The target is a helix-turn-helix protein from Lachnospiraceae.

Target sequence: MDYLWDLPSDVTKRLASRMKNIRKRKKLTQKQLAGRSNVSYATLRKFESSGQISLESFVKLTMELGLVNEINELFTKPVYNSIEEVINESK

Starting minibinder sequence: SDALVKEIMDSLALIQNEPDKFSAETLEPMVDHVTRQAYENQRLVRLELAKYPVGSEEYKAIMAKAMADNEEIDKNIDRAEAILEAAKQ

The predicted pose of the binder on its target:
Amino acid sequence: MDYLWDLPSDVTKRLASRMKNIRKRKKLTQKQLAGRSNVSYATLRKFESSGQISLESFVKLTMELGLVNEINELFTKPVYNSIEEVINESK
Amino acid sequence: SDALVKEIMDSLALIQNEPDKFSAETLEPMVDHVTRQAYENQRLVRLELAKYPVGSEEYKAIMAKAMADNEEIDKNIDRAEAILEAAKQ
Repeated sequence: MDYLWDLPSDVTKRLASRMKNIRKRKKLTQKQLAGRSNVSYATLRKFESSGQISLESFVKLTMELGLVNEINELFTKPVYNSIEEVINESK
Repeated sequence: SDALVKEIMDSLALIQNEPDKFSAETLEPMVDHVTRQAYENQRLVRLELAKYPVGSEEYKAIMAKAMADNEEIDKNIDRAEAILEAAKQ
């Protein structure tokens, strides 16, 4: 739990940094990734510098990088009101 | 808040003090729940900080307590995650 002071922009910038590292590891330029993802070069450049991007463009980049399964797992876990409810529902 | 921190720590103590009581199938959502509560505590801290000017004594005190609470919660979540991992074996 190292993120106590996160603003929303801290979260999106961190995602941008992680995705940039994956792009570089795959030896793709910004233009190559943007072109393959059907996302403009300006959009990808802005995302990597500021963390700002539309949700659809973020998903397109994630799909091209082969990581959409991480997106598909979002919001799939039950939400409980207490630890007692967790224990009772999980037996 | 102090109430939520206490609830988080009580739940982590339950996991730590009775590690064989719960299966991995139960421990996993228990750890997830406590982790969500830790993020909720961060949200409540941000709301409390917003009441005071940055640099005020009230702001400093809330920040210092929040940092100490987060450190303790994080250590105990790590221990709970280790217990969960052992239970998967």

All structures here are computed, and designs are ranked by their predicted interfaces, with no affinity measured.

The first design makes the replacement M67L in the binder's third helix and ranks about level with the starting sequence, which remains the incumbent (the best design so far). The methionine rests against the target's W5, whereas the shorter, branched leucine only grazes it. Close contact from this position seems dispensable, at least while the side chain stays hydrophobic.

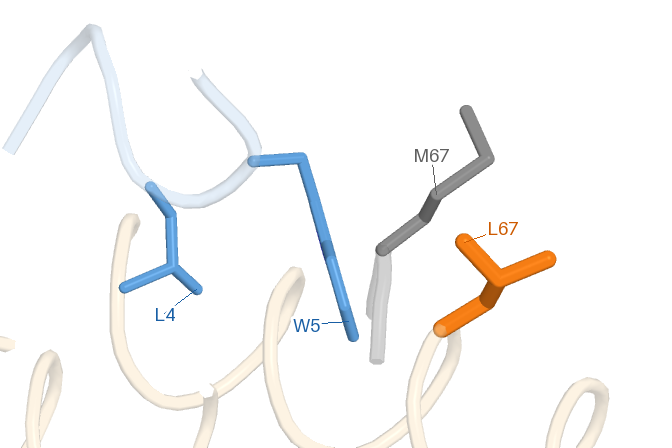
M67L near the target's L4 and W5, with the old side chain in gray, the new one in orange and target residues in blue. These views use one predicted model apiece and draw its polar contacts as dashes; the text counts only contacts that most of the models share.

N70K, also in the third helix, leaves the ranking essentially unchanged and is not kept. Lysine lies against the target's L4 as asparagine did, and its charge finds no partner. Elsewhere, the binder's R46 and D74 lose hydrogen bonds to the target backbone at D6 and M1 respectively, while D74 is no longer close to the like charge of the target's D2. These changes may offset one another.

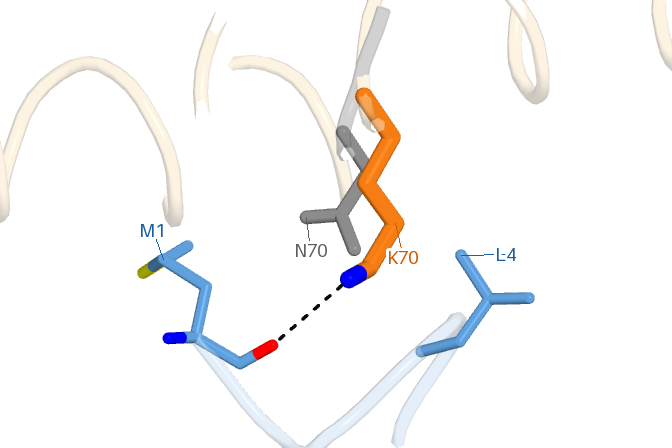
N70K with the target's M1 and L4.

With S11Y in the first helix, the design ranks far lower. The small serine sits against the target's I83; with tyrosine, the complex can no longer be modelled with confidence. There are no reliable new contacts to interpret, but a plausible reading is that the aromatic ring needs more room than this spot offers.

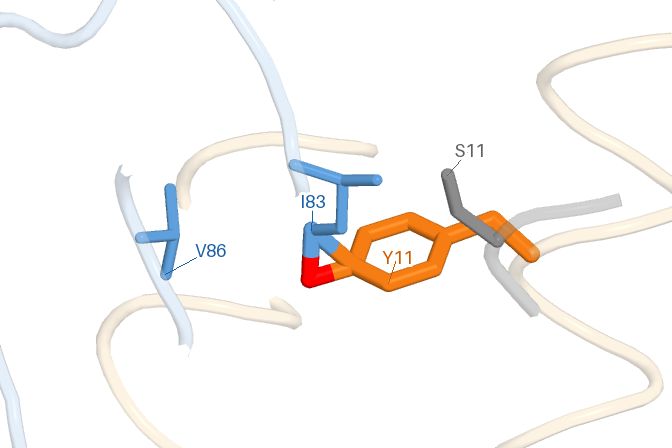
S11Y with the target's I83 and V86.

D74S, in the third helix, ranks higher and becomes the incumbent. The aspartate touches the target's M1 and hydrogen-bonds to its backbone, but also brings a negative charge close to the target's D2. Serine preserves both interactions with M1 without that charge. The binder's D78 gains a hydrogen bond to the M1 backbone, while its V45 loses contact with the target's W5. Relief of charge repulsion is the likeliest source of the gain.

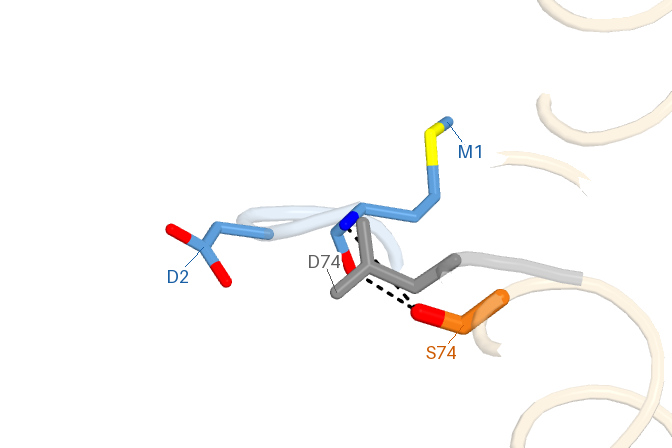
D74S with the target's M1 and D2.

The next design adds T35L in the second helix and ranks lower. Threonine lies against the target's M1, but leucine makes no consistent contact with the target. Around it, the binder's Q42 gains a hydrogen bond to the target's L4 backbone, and V45 touches the target's W5 while M63 lets go of it. Extra hydrophobic bulk apparently does little good if its shape does not fit the neighboring methionine.

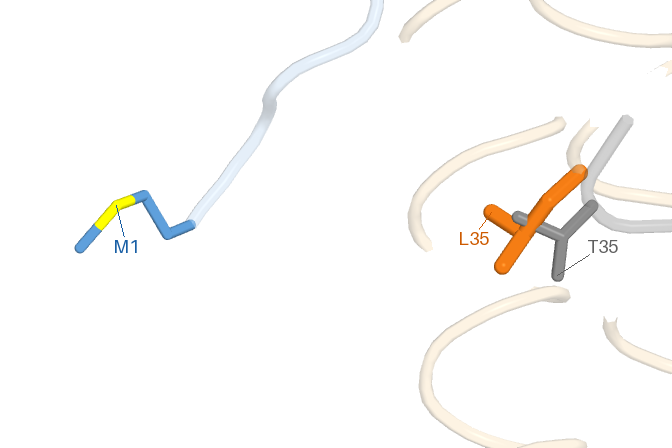
T35L with the target's M1.

R36E also falls below the incumbent. The binder's arginine reaches from the second helix to hydrogen-bond with the backbone of the target's P78. Glutamate is shorter, cannot donate to a backbone carbonyl, and has no lasting target contact. The binder also loses the T26 hydrogen bond to the target's S90 backbone and the M63 contact with its W5. The cost could come from the reversed charge, the lost reach or these wider shifts.

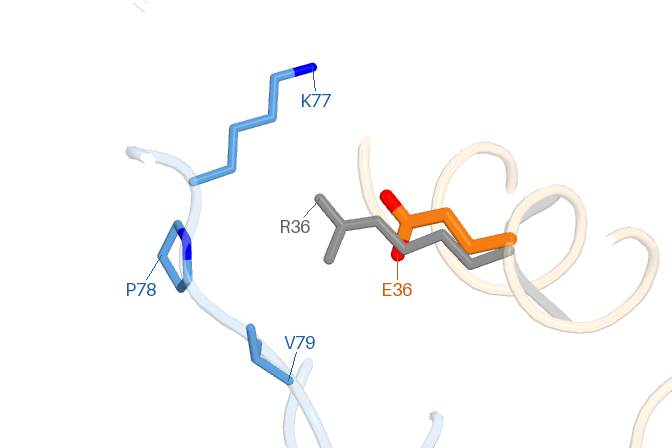
R36E with the target's K77, P78 and V79.

Replacing the binder's proline in P29A gives roughly the same rank, so the incumbent stays. The proline ring rests on the target's V86, while alanine only brushes V86 and S90. The binder's T26 trades its packing against S90 for a hydrogen bond to that residue, and its R36 gains contact with the target's V79. These adjustments may make up for the smaller side chain.

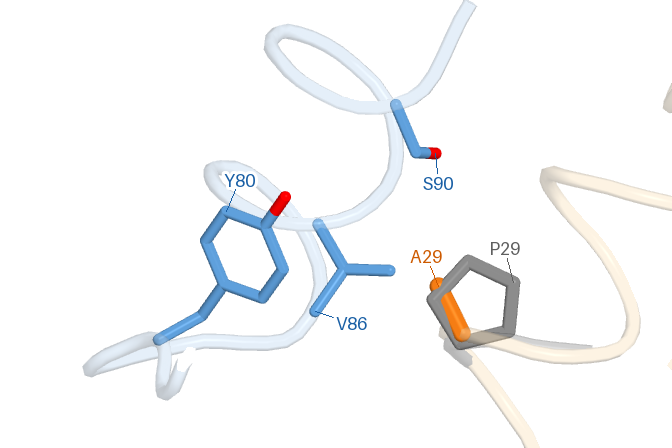
P29A with the target's Y80, V86 and S90.

A38G, in the second helix, lowers the ranking. In the incumbent, alanine makes only glancing contact with the target's M1 and L4; glycine loses even that, and the binder's T26 loses its hydrogen bond to the target's S90 backbone. The methyl group may matter more than its light contact suggests, and glycine's flexibility also tends to weaken a helix.

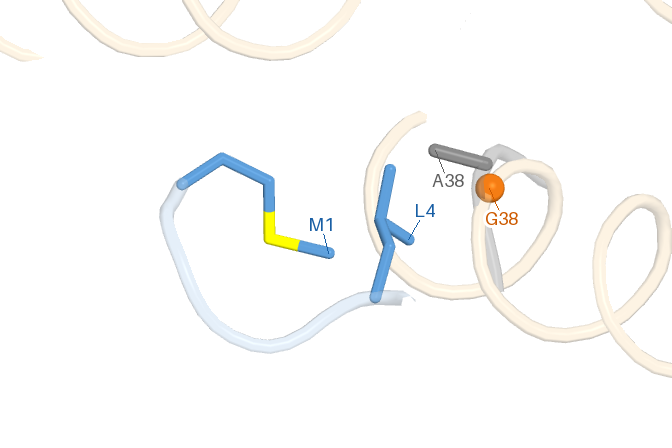
A38G with the target's M1 and L4.

At the same position, A38E ranks lower too. Glutamate reaches the target's L4, but places a negative charge near its D2. The binder's V45 and R46 gain contact with the target's W5, while M63 loses it, and the hydrogen bonds from the binder's T26 and D78 to the target backbone disappear. Glutamate suits helices well, so repulsion or crowding is the more likely problem. The result mirrors D74S, which removed an acid from beside D2.

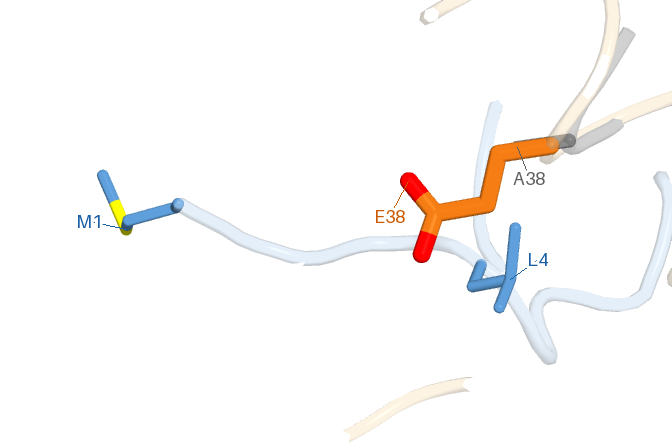
A38E with the target's M1 and L4.

The design carrying I77G in the third helix ranks below the incumbent. Isoleucine gives the target's M1 a hydrophobic surface to lie on, and glycine hardly reaches it. The binder's V34 picks up contact with M1, but its D78 now sits near the target's D2, and its T26 loses interactions with the target's I87 and S90. Removing the side chain probably costs both packing and helix stability.

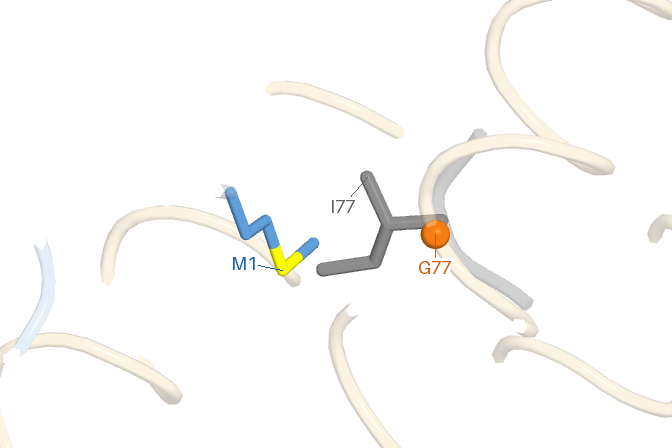
I77G with the target's M1.

Q42M, in the second helix, moves the design higher and joins D74S in the incumbent. Glutamine and methionine both lie against the target's L4 and W5, so the partners stay the same while the chemistry changes. A flexible, nonpolar side chain likely suits leucine and tryptophan better than an amide, which is costly to shield from water. The gain comes despite the loss of the hydrogen bond between the binder's T26 and the target's S90 backbone.

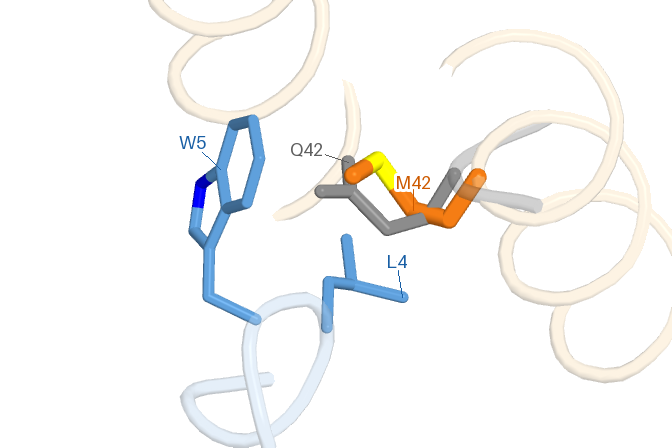
Q42M with the target's L4 and W5.

Changing that methionine again, with M42R, gives a design that ranks far lower. Arginine still touches the target's L4 and W5, extends to D6, and hydrogen-bonds to the backbone of L4 and D6. However, the binder's A38 loses contact with L4, and its R46 and D78 lose hydrogen bonds to the backbone of L4 and M1 respectively; V45 gains contact with W5. Putting a bulky charged group into this hydrophobic patch seems to cost much more than its new bonds return.

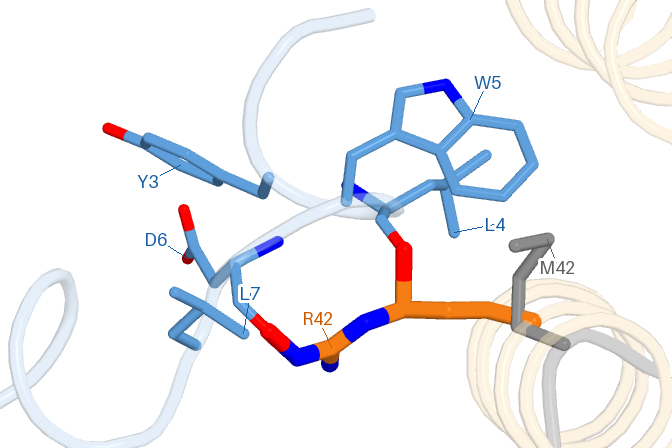
M42R with the target's Y3, L4, W5, D6 and L7.

R36K ranks on a par with the incumbent and is not carried forward. Arginine hydrogen-bonds to the target's P78 backbone and leans on V79, whereas lysine only skims P78. That hydrogen bond therefore looks expendable. Since lysine is tolerated and glutamate was not, a long, positively charged side chain may matter more here than any particular contact.

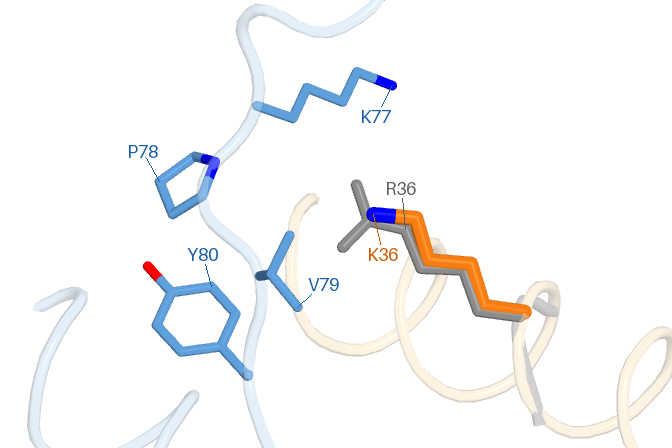
R36K with the target's K77, P78, V79 and Y80.

S11G makes no real difference to the ranking, and serine stays. Glycine keeps only a faint contact with the target's I83, where serine sat against it. Together with the tyrosine result, this suggests that the binder's position 11 contributes little by itself but has limited space.

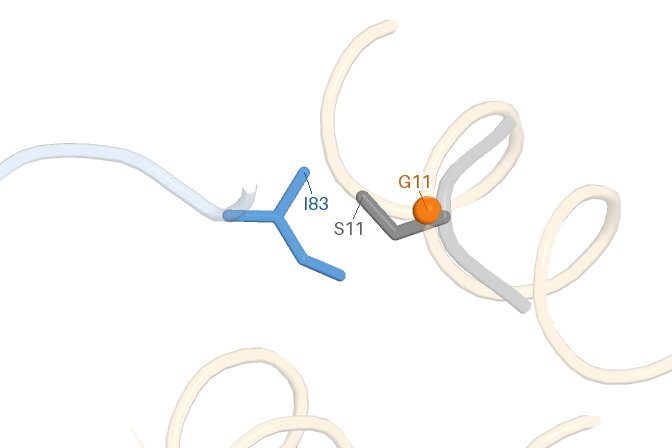
S11G with the target's I83.

N70K, now made alongside D74S and Q42M, ranks higher and becomes the incumbent. Asparagine touches the target's L4; lysine lies along both L4 and W5 and forms a salt bridge with D2. The binder's V45, R46 and L49 gain contact with W5, while A66 loses it and R46 gives up its hydrogen bonds to the target backbone at L4 and D6. The same replacement made no salt bridge and brought no gain in the starting sequence. Removing the binder's D74 may have freed the lysine to pair with D2, although these designs do not separate that effect from the effect of Q42M.

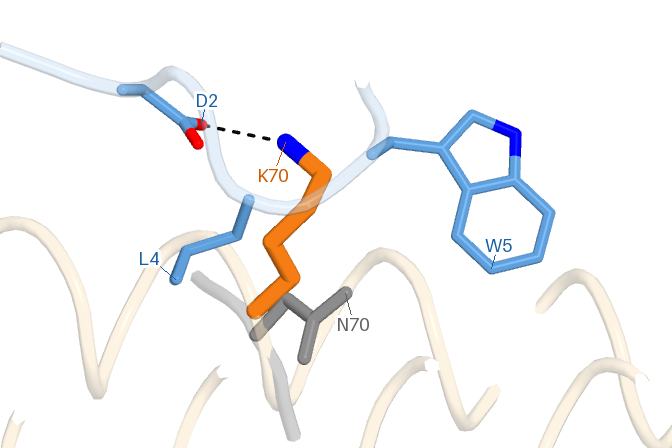
N70K with the target's D2, L4 and W5.

With V45I in the second helix, the rank holds about steady and the incumbent is unchanged. Both side chains are branched and hydrophobic, and both rest against the target's W5. The extra carbon finds no new partner and appears to add little.

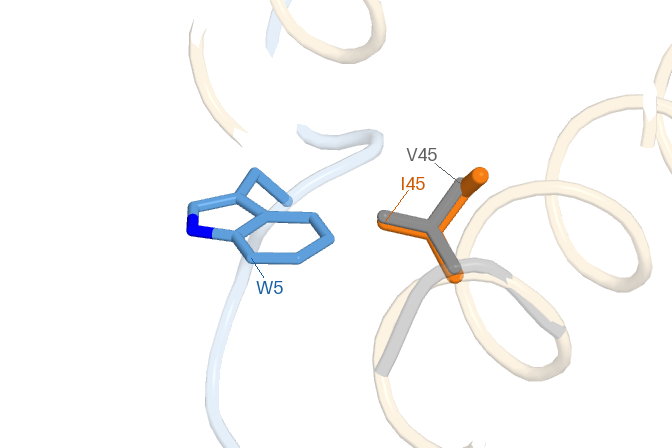
V45I with the target's W5.

The best design overall carries Q42M, N70K and D74S. It ranks far higher than the starting sequence, and its interface is predicted with confidence.

Final sequence: SDALVKEIMDSLALIQNEPDKFSAETLEPMVDHVTRQAYENMRLVRLELAKYPVGSEEYKAIMAKAMADKEEISKNIDRAEAILEAAKQ

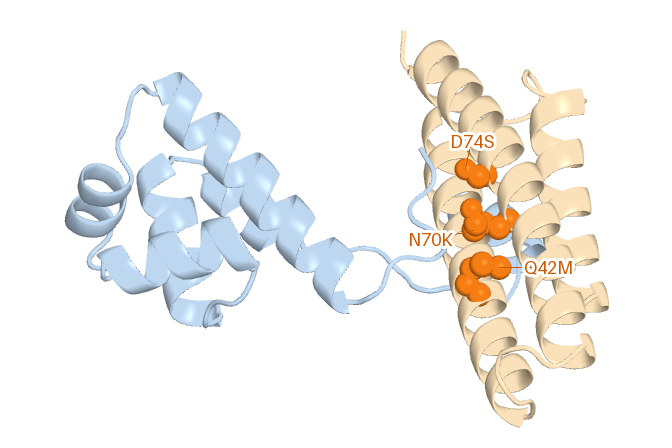
The whole final complex, with the target in pale blue, the binder in pale orange and the side chains that differ from the start as orange spheres.

The predictions favor a binder that holds both ends of this target, with all the gains here coming at the N-terminal loop. There, the target's L4 and W5 want nonpolar surroundings. The binder's M42 meets both, A38 and Y39 flank L4, and V45, R46, L49, M63 and M67 surround W5, with R46 also bonding to its backbone. Methionine is the best residue tried at 42, while conservative hydrophobic changes at 45 and 67 are neutral. The target's D2 favors a nearby positive charge, supplied by the binder's K70, and a small neutral hydrogen-bonding residue at 74. The binder's S74 and D78 hold the backbone of the target's M1.

At the other end, the target's I83, V86, I87 and S90 meet a largely hydrophobic surface formed by the binder's F22, T26, P29, M30 and H33, and the target's K77 pairs with the binder's D32. Most of these positions are untested, so their roles rest on the modelled contacts. The predictions favor a small residue at binder position 11 and arginine or lysine at 36, and accept alanine at 29. They disfavor an aromatic ring at 11, leucine at 35, glutamate at 36, glycine at 38 or 77, arginine at 42, and acidic side chains at 38 or 74, close to the target's D2.